The binder covered a stretch of β-strands and adjoining loops on a RING-type E3 ubiquitin transferase from Pooideae, a surface where exposed hydrophobic side chains lay among serines and charged groups. All structures and binding outcomes described here were computed, and however believable, they were not measured.

Target sequence: MEVKSNVMSKEGEAMLQQGVGVVRKQNVTMRMEVFHCAVCAKPLRPPIFQCSSGTSICSPCYRKLPVGEHDASKRSYTMERVVESILVPCKLGCNMKMAYYRQDAHERECLMGPCVCPVSGCSFVAPAPALLGHLTTLHQLPTAPVKLFVTFLCPVKPVTQVLSSECGRLFLLHVEPVESFGHAVSLTCVRPQTPREVVVSVQFSSSEGHFQASKLEFRPDAEPRQCLCVVPGGGADVLVSIKICLVYSDNDELHVKDDDDEEEEDDDDQDYDYDDDEEE

Starting minibinder, 92 residues: NEEEHKLIIRIILKQIRNTFRRNFPDMSEKEIEKIMEELRKELPKMSLEDIIKFYQKFFDLIKNKLPDKDRENLKSFLKILKEIYKRDKRRR

Predicted complex (target, then binder):
Amino acid sequence: MEVKSNVMSKEGEAMLQQGVGVVRKQNVTMRMEVFHCAVCAKPLRPPIFQCSSGTSICSPCYRKLPVGEHDASKRSYTMERVVESILVPCKLGCNMKMAYYRQDAHERECLMGPCVCPVSGCSFVAPAPALLGHLTTLHQLPTAPVKLFVTFLCPVKPVTQVLSSECGRLFLLHVEPVESFGHAVSLTCVRPQTPREVVVSVQFSSSEGHFQASKLEFRPDAEPRQCLCVVPGGGADVLVSIKICLVYSDNDELHVKDDDDEEEEDDDDQDYDYDDDEEE
Amino acid sequence: NEEEHKLIIRIILKQIRNTFRRNFPDMSEKEIEKIMEELRKELPKMSLEDIIKFYQKFFDLIKNKLPDKDRENLKSFLKILKEIYKRDKRRR
Repeated sequence: MEVKSNVMSKEGEAMLQQGVGVVRKQNVTMRMEVFHCAVCAKPLRPPIFQCSSGTSICSPCYRKLPVGEHDASKRSYTMERVVESILVPCKLGCNMKMAYYRQDAHERECLMGPCVCPVSGCSFVAPAPALLGHLTTLHQLPTAPVKLFVTFLCPVKPVTQVLSSECGRLFLLHVEPVESFGHAVSLTCVRPQTPREVVVSVQFSSSEGHFQASKLEFRPDAEPRQCLCVVPGGGADVLVSIKICLVYSDNDELHVKDDDDEEEEDDDDQDYDYDDDEEE
Repeated sequence: NEEEHKLIIRIILKQIRNTFRRNFPDMSEKEIEKIMEELRKELPKMSLEDIIKFYQKFFDLIKNKLPDKDRENLKSFLKILKEIYKRDKRRR
């Protein structure tokens, strides 16, 4: 007895709306090979296509199909939803769960994997929590909390300190004198095996008229330490602001928009026609 | 926090004094110091939001009389203050 679409669609819509409000999870054991591309054997990720034979293929393999098979293949939104619903834990013991096809990339970026001590001449490698302990005990560096995507002020006093984010990412913030000129402010990113790109916004303004505004990219393939700014003078009357942001790709679940960029654009262009008013 | 608040006020006071000295030569030191004494009394009583409003009004009043570099420095400082304000709003 087949219950036809009219009745099941109406009941299906009601069940779906209830399901959106309540997350239901069941632990299952599966052979994950069914979620690999039939052509290249790599884990499937959206967009996913179904061939006329009923097998699933990835987007790169779909684009390489002969025209006849290409025209006979169709994007499978159902398989995409299934793949996104299958969550696997991080093998390194962090508290994250993710889609299966993200697991290998996560393990290379995970802070519970090996992170290299950023101190020059040190060869220590450990998960970020243990590396934090190493930095504070062996290298005797002070620590401070930092929030990513949130501006903080940097005192211009010679010190190197460890910045610890809520997600466990570590940075070294360096303030070093530059003889006869002022102070250099530098940041070092503590890196896992495959570091994520970091963008740092730095601004300073002094009572003596010196100012700078910059965005710096800490690309995965570049040096982990970069100078953010060089502040002239003794450092007492300068406001240095720093914001550390992570860069996410379109494939990440988090695509972060920076609210600060929107407000900055509005303020500069709208406020004055003052010179025109004075000309009568 | 209190340390940041004090630093902000100290920088504003020095910026305003320097702005008058460099760009308003008809003002005597006595006139400048009278203004600075009033600001030293009033700025510590103000919230960050009120300081930003004050600084914005000061900037808007004088910006067309400033050389480009002085104008851009004051604008840059105002931008930093607004970023600090946004940070503090997020903590609420």

Two binder helices formed the interface. Helix 1 lay against target L153, S207 and D237 to L239, while helix 4 covered V150, T151, L153, Q203 to S205, F211 and L239. Each mutant was built on and compared with the template, meaning the best design up to that point.

## Mutant 1: L7->I and K82->E

When the mutant carrying L7->I and K82->E was set against the template, its predicted binding was far inferior. In helix 1, binder L7 had rested on target L239, whereas K82 in helix 4 had no lasting contact. The mutant could not be placed reliably on the target. Isoleucine branches closer to the backbone than leucine and may have fitted poorly, but the charge reversal could also have contributed. Neither substitution was kept.

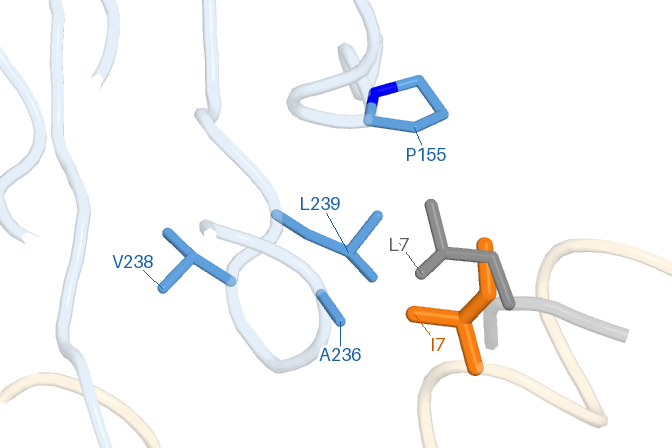
L7->I near target P155, A236, V238 and L239, with the old side chain in gray, the new one in orange and target residues in blue. In every panel, a dashed line is a polar contact in that particular model; some don't hold up in repeat predictions, and the text doesn't count them.

## Mutant 2: K14->E

According to the structural model, K14->E greatly decreased binding. Binder K14, in helix 1, had lain against target S207 and formed a salt bridge with D237. With glutamate there, no dependable binding arrangement emerged, probably because attraction to D237 had become repulsion. The template retained K14.

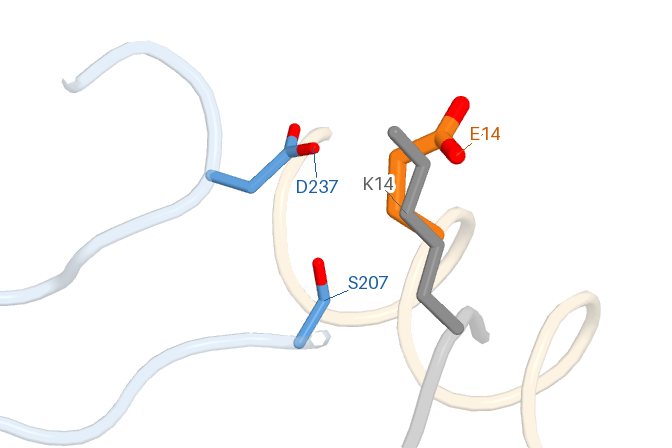
K14->E beside target S207 and D237.

## Mutant 3: D26->E and K79->S

With D26->E and K79->S in place, the binder was predicted to outperform the template by a wide margin. Binder position 26, in a loop, made no consistent contact before or after. In helix 4, K79 had leaned on target Q203, and the shorter serine hydrogen-bonded to it instead. The binder also shifted: its E83 gained a salt bridge with target K243, and its Q15 exchanged contact with target S207 for a hydrogen bond to the S206 backbone.

A small hydroxyl side chain plausibly let the helix settle better, although the two substitutions were not tested separately. Both entered the template.

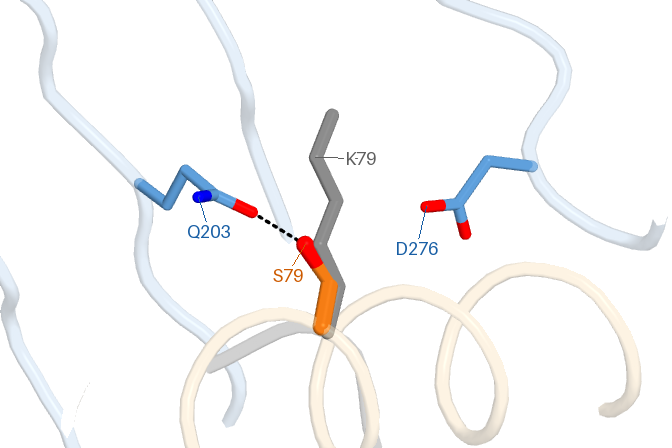
K79->S near target Q203 and D276, with the old binder overlaid on the new pose.

## Mutant 4: I11->V

I11->V, applied to this template, yielded a looser binder in the prediction. From helix 1, I11 had reached target S207, D237, V238 and L239. Valine, one carbon smaller, no longer reached S207. The binder moved and picked up other contacts, including a hydrogen bond from its N18 to target E208, but its R10 lost a salt bridge with D237. Isoleucine's extra bulk seemed to help seat the helix, and it stayed.

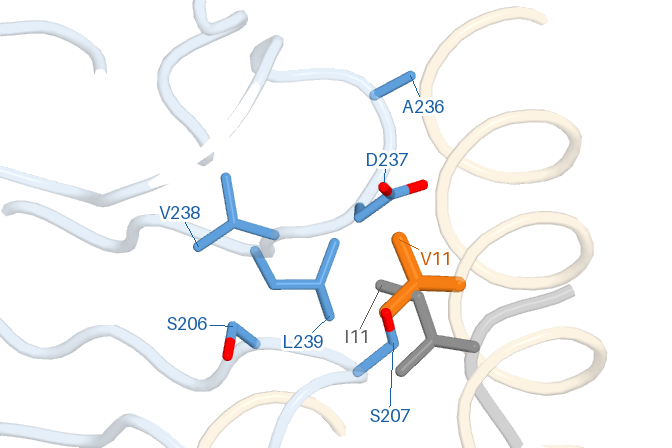
I11->V among target S206, S207 and A236 to L239.

## Mutant 5: E4->I

The E4->I substitution severely compromised predicted affinity. Binder E4, near the start of helix 1, had touched target L153, and the mutant had no well-defined position on the target. The contact alone did not explain this, since isoleucine ordinarily suits a leucine neighbor. Glutamate's negative charge may have mattered, perhaps by stabilizing the amino end of the helix. The template was unchanged.

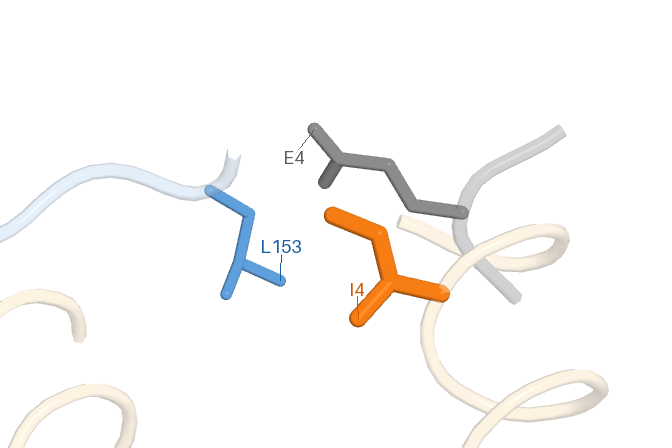
E4->I next to target L153.

## Mutant 6: E4->K

Compared with the template, the E4->K mutant showed far inferior computed binding. Lysine kept a long, polar side chain at the position facing target L153, yet no credible complex was obtained. This suggested that length and polarity could not stand in for glutamate, and the mutant was discarded.

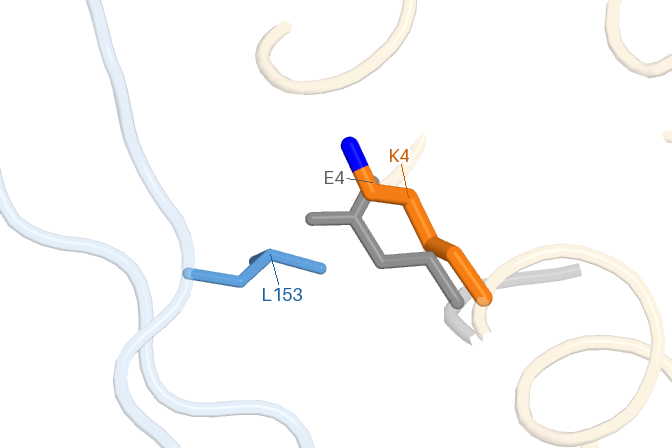
E4->K beside target L153, with the mutant overlaid on the earlier design's pose.

## Mutant 7: K75->E and E83->M

In the model, K75->E and E83->M together sharply decreased binding. Both sat in helix 4, where position 75 had no stable target partner in either form. Methionine preserved E83's packing against target T151, but lost its hydrogen bond to T151 and its salt bridge with K243. The binder shifted, and its Q15 let go of the target S206 backbone. Removing E83's carboxylate was the likeliest cause, though K75->E could not be excluded. Both were dropped.

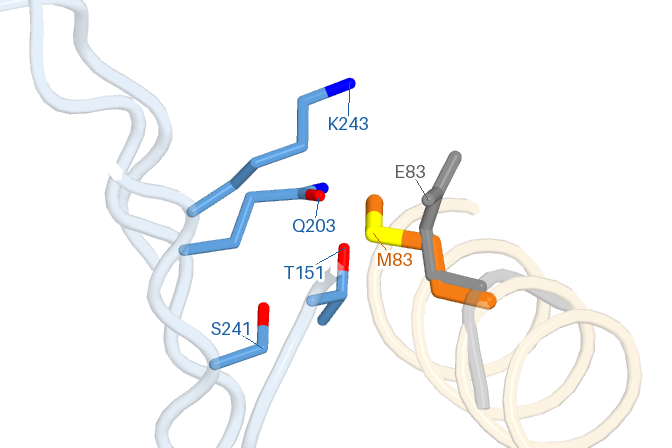
E83->M with target T151, Q203, S241 and K243.

## Mutant 8: R22->K

With R22->K in place, the binder roughly matched the template in predicted binding. R22, in helix 1, had only grazed target E208, and lysine made no persistent contact. A shift in pose also broke the hydrogen bond from binder Q15 to target S206, so neither interaction appeared essential. The template kept R22.

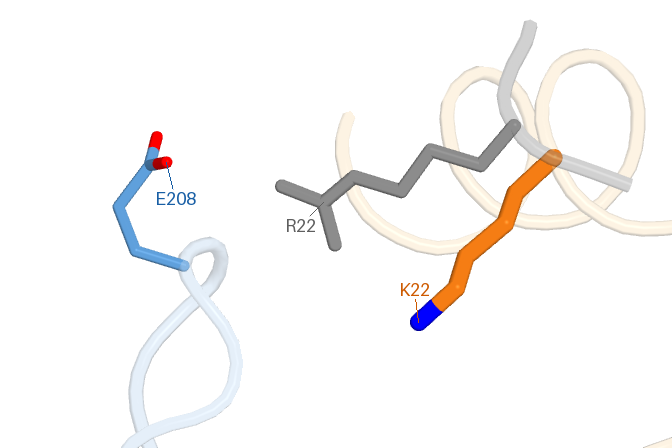
R22->K near target E208.

## Mutant 9: E4->R and K89->H

Applying E4->R and K89->H yielded what was expected to be a much looser binder. Binder E4 had contacted target L153, while K89 in helix 4 had no regular partner. The mutant's placement was too uncertain to assign new contacts. The outcome fitted a need for glutamate at position 4, although the histidine's share was unknown. Neither was carried forward.

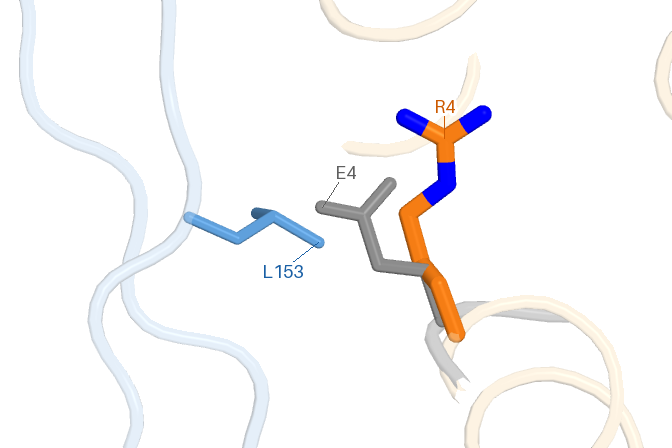
E4->R beside target L153, with the mutant superimposed on the earlier design's pose.

## Mutant 10: Q15->M

The Q15->M substitution boosted predicted affinity. In helix 1, Q15 had hydrogen-bonded to the backbone of target S206. Methionine instead settled against S207 as the binder adjusted its position. A polar group must shed water to form an interface hydrogen bond, so a flexible nonpolar side chain may have covered this spot at lower cost. M15 joined the template.

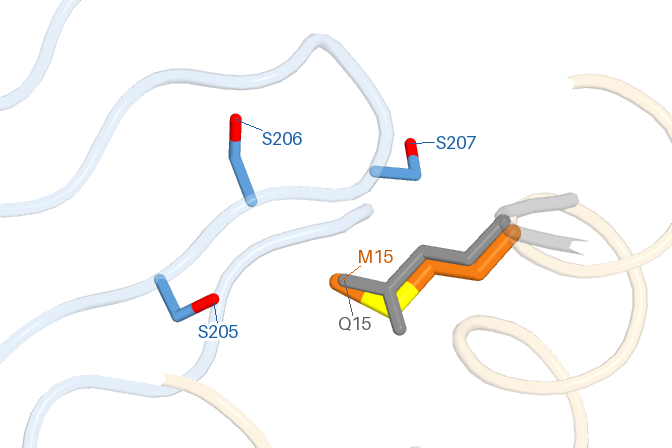
Q15->M alongside target S205, S206 and S207.

## Mutant 11: I8->V

Set against the updated template, the I8->V mutant had inferior modelled binding. Binder I8, in helix 1, had pressed against target L239, which valine scarcely reached. As at position 11, trimming a single carbon apparently weakened useful packing. I8 was retained.

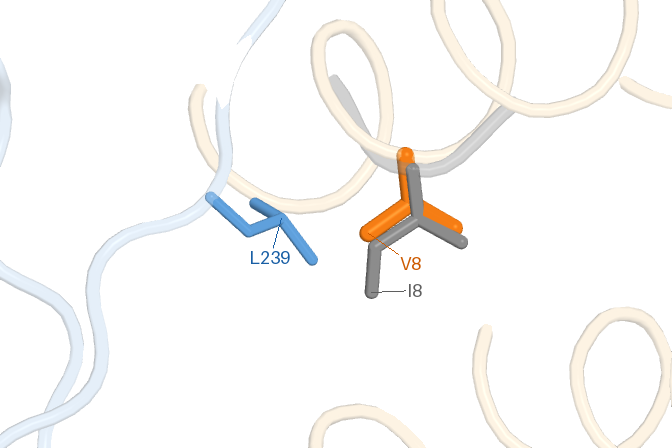
I8->V next to target L239.

## Mutant 12: E4->W and L81->I

According to the prediction, E4->W with L81->I decreased binding greatly. Binder E4 had met target L153, and L81 in helix 4 had just brushed L239. The mutant found no trustworthy pose. L81->I may have contributed, but aliphatic, basic and aromatic replacements of E4 had now all accompanied large predicted losses. The template stood.

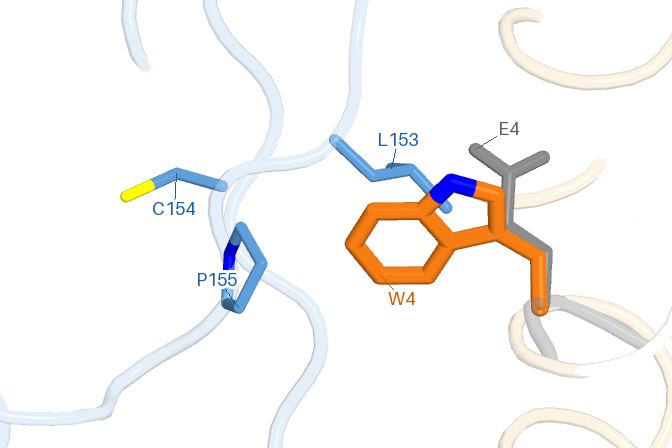
E4->W near target L153, C154 and P155, with the mutant overlaid on the earlier design's pose.

## Mutant 13: N73->F

With N73->F in place, the binder was computed to fall far short of the template. N73, in helix 4, had hydrogen-bonded to target S205 and the S206 backbone while resting on G209 and F211. Phenylalanine touched S206, G209 and F211 but made neither bond. The site seemed to prefer a compact polar group to a bulky ring, despite its aromatic neighbor. N73 stayed.

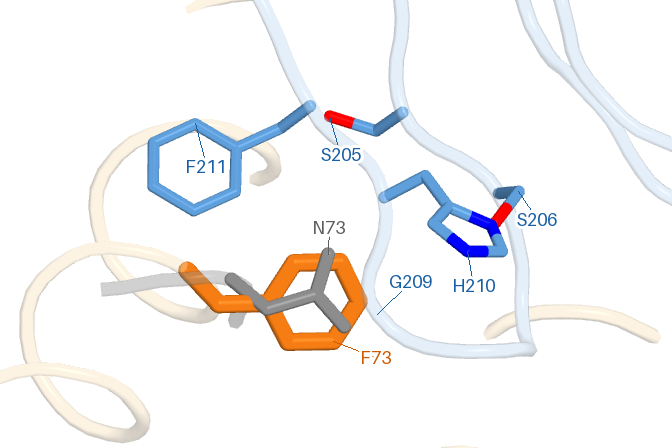
N73->F among target S205, S206, G209, H210 and F211.

## Mutant 14: K69->Y

K69->Y yielded a binder predicted to be about equivalent to the template. In helix 4, K69 had only skimmed target G209 and F211. Tyrosine lay against F211 and hydrogen-bonded to the G209 backbone, but binder N73 lost hydrogen bonds to target S205 and S206. The gains and losses may have cancelled, and the substitution was not adopted.

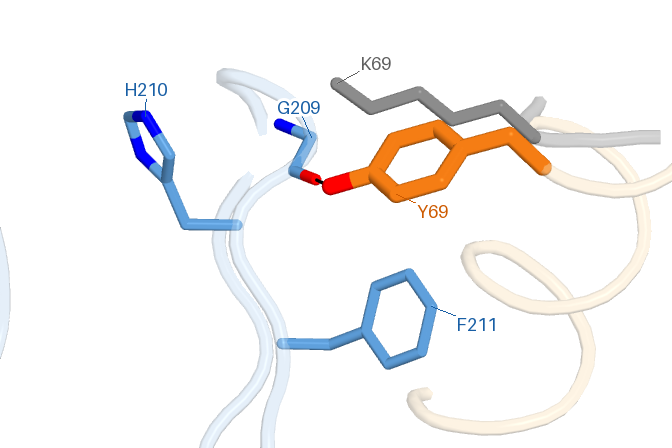
K69->Y beside target G209, H210 and F211.

## Mutant 15: S76->V

The S76->V substitution raised modelled affinity. Both side chains contacted target F211 from helix 4, but valine's methyl groups probably suited the ring better than serine's hydroxyl. As the binder shifted, its M15 gained contact with target S205 and S206, and its I80 with S241. In exchange, binder I8 stopped packing against target L239, and E83 lost its hydrogen bond to T151. V76 was kept.

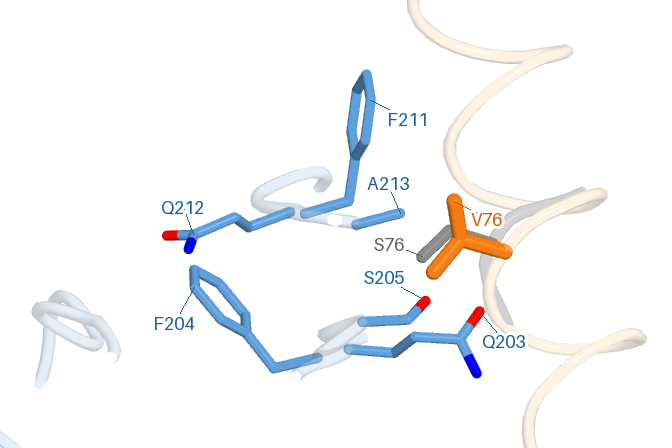
S76->V near target Q203 to S205 and F211 to A213, with the old binder overlaid on the new pose.

## The resulting design and its lessons

The best design combined Q15->M, D26->E, S76->V and K79->S. It was predicted to bind far better than the starting minibinder, through a confidently modelled interface.

Final sequence: NEEEHKLIIRIILKMIRNTFRRNFPEMSEKEIEKIMEELRKELPKMSLEDIIKFYQKFFDLIKNKLPDKDRENLKVFLSILKEIYKRDKRRR

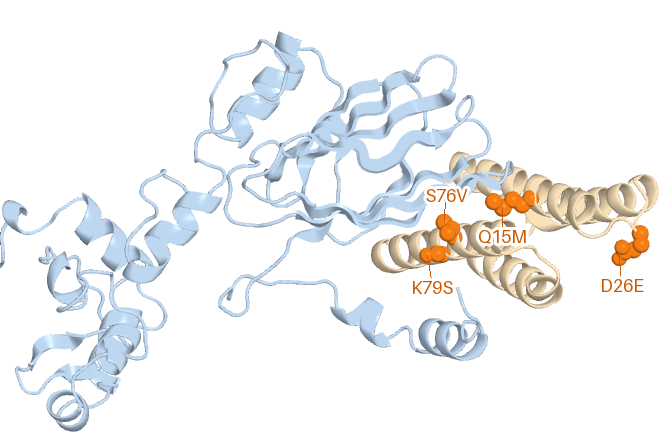
The whole final complex, with the target in pale blue, the binder in pale orange and side chains that differ from the start as orange spheres.

The predictions favored a hydrophobic center, with binder L7, I11, F77 and I80 around target L239, although F77 and I80 were never varied. They also favored nonpolar side chains at binder position 15, over target S205 to S207, and at 76, against F211. Around these, they preferred matched polar partners: binder K14 for target D237, E83 for K243, N73 for S205 and S206, and probably a small hydrogen-bonding residue at 79 for Q203.

The changes to avoid, on the same evidence, were replacing binder E4, shortening I8 or I11, reversing the charge of K14, putting a bulky ring at 73 and probably neutralizing E83. The peripheral substitutions at binder positions 22 and 69 offered no predicted advantage.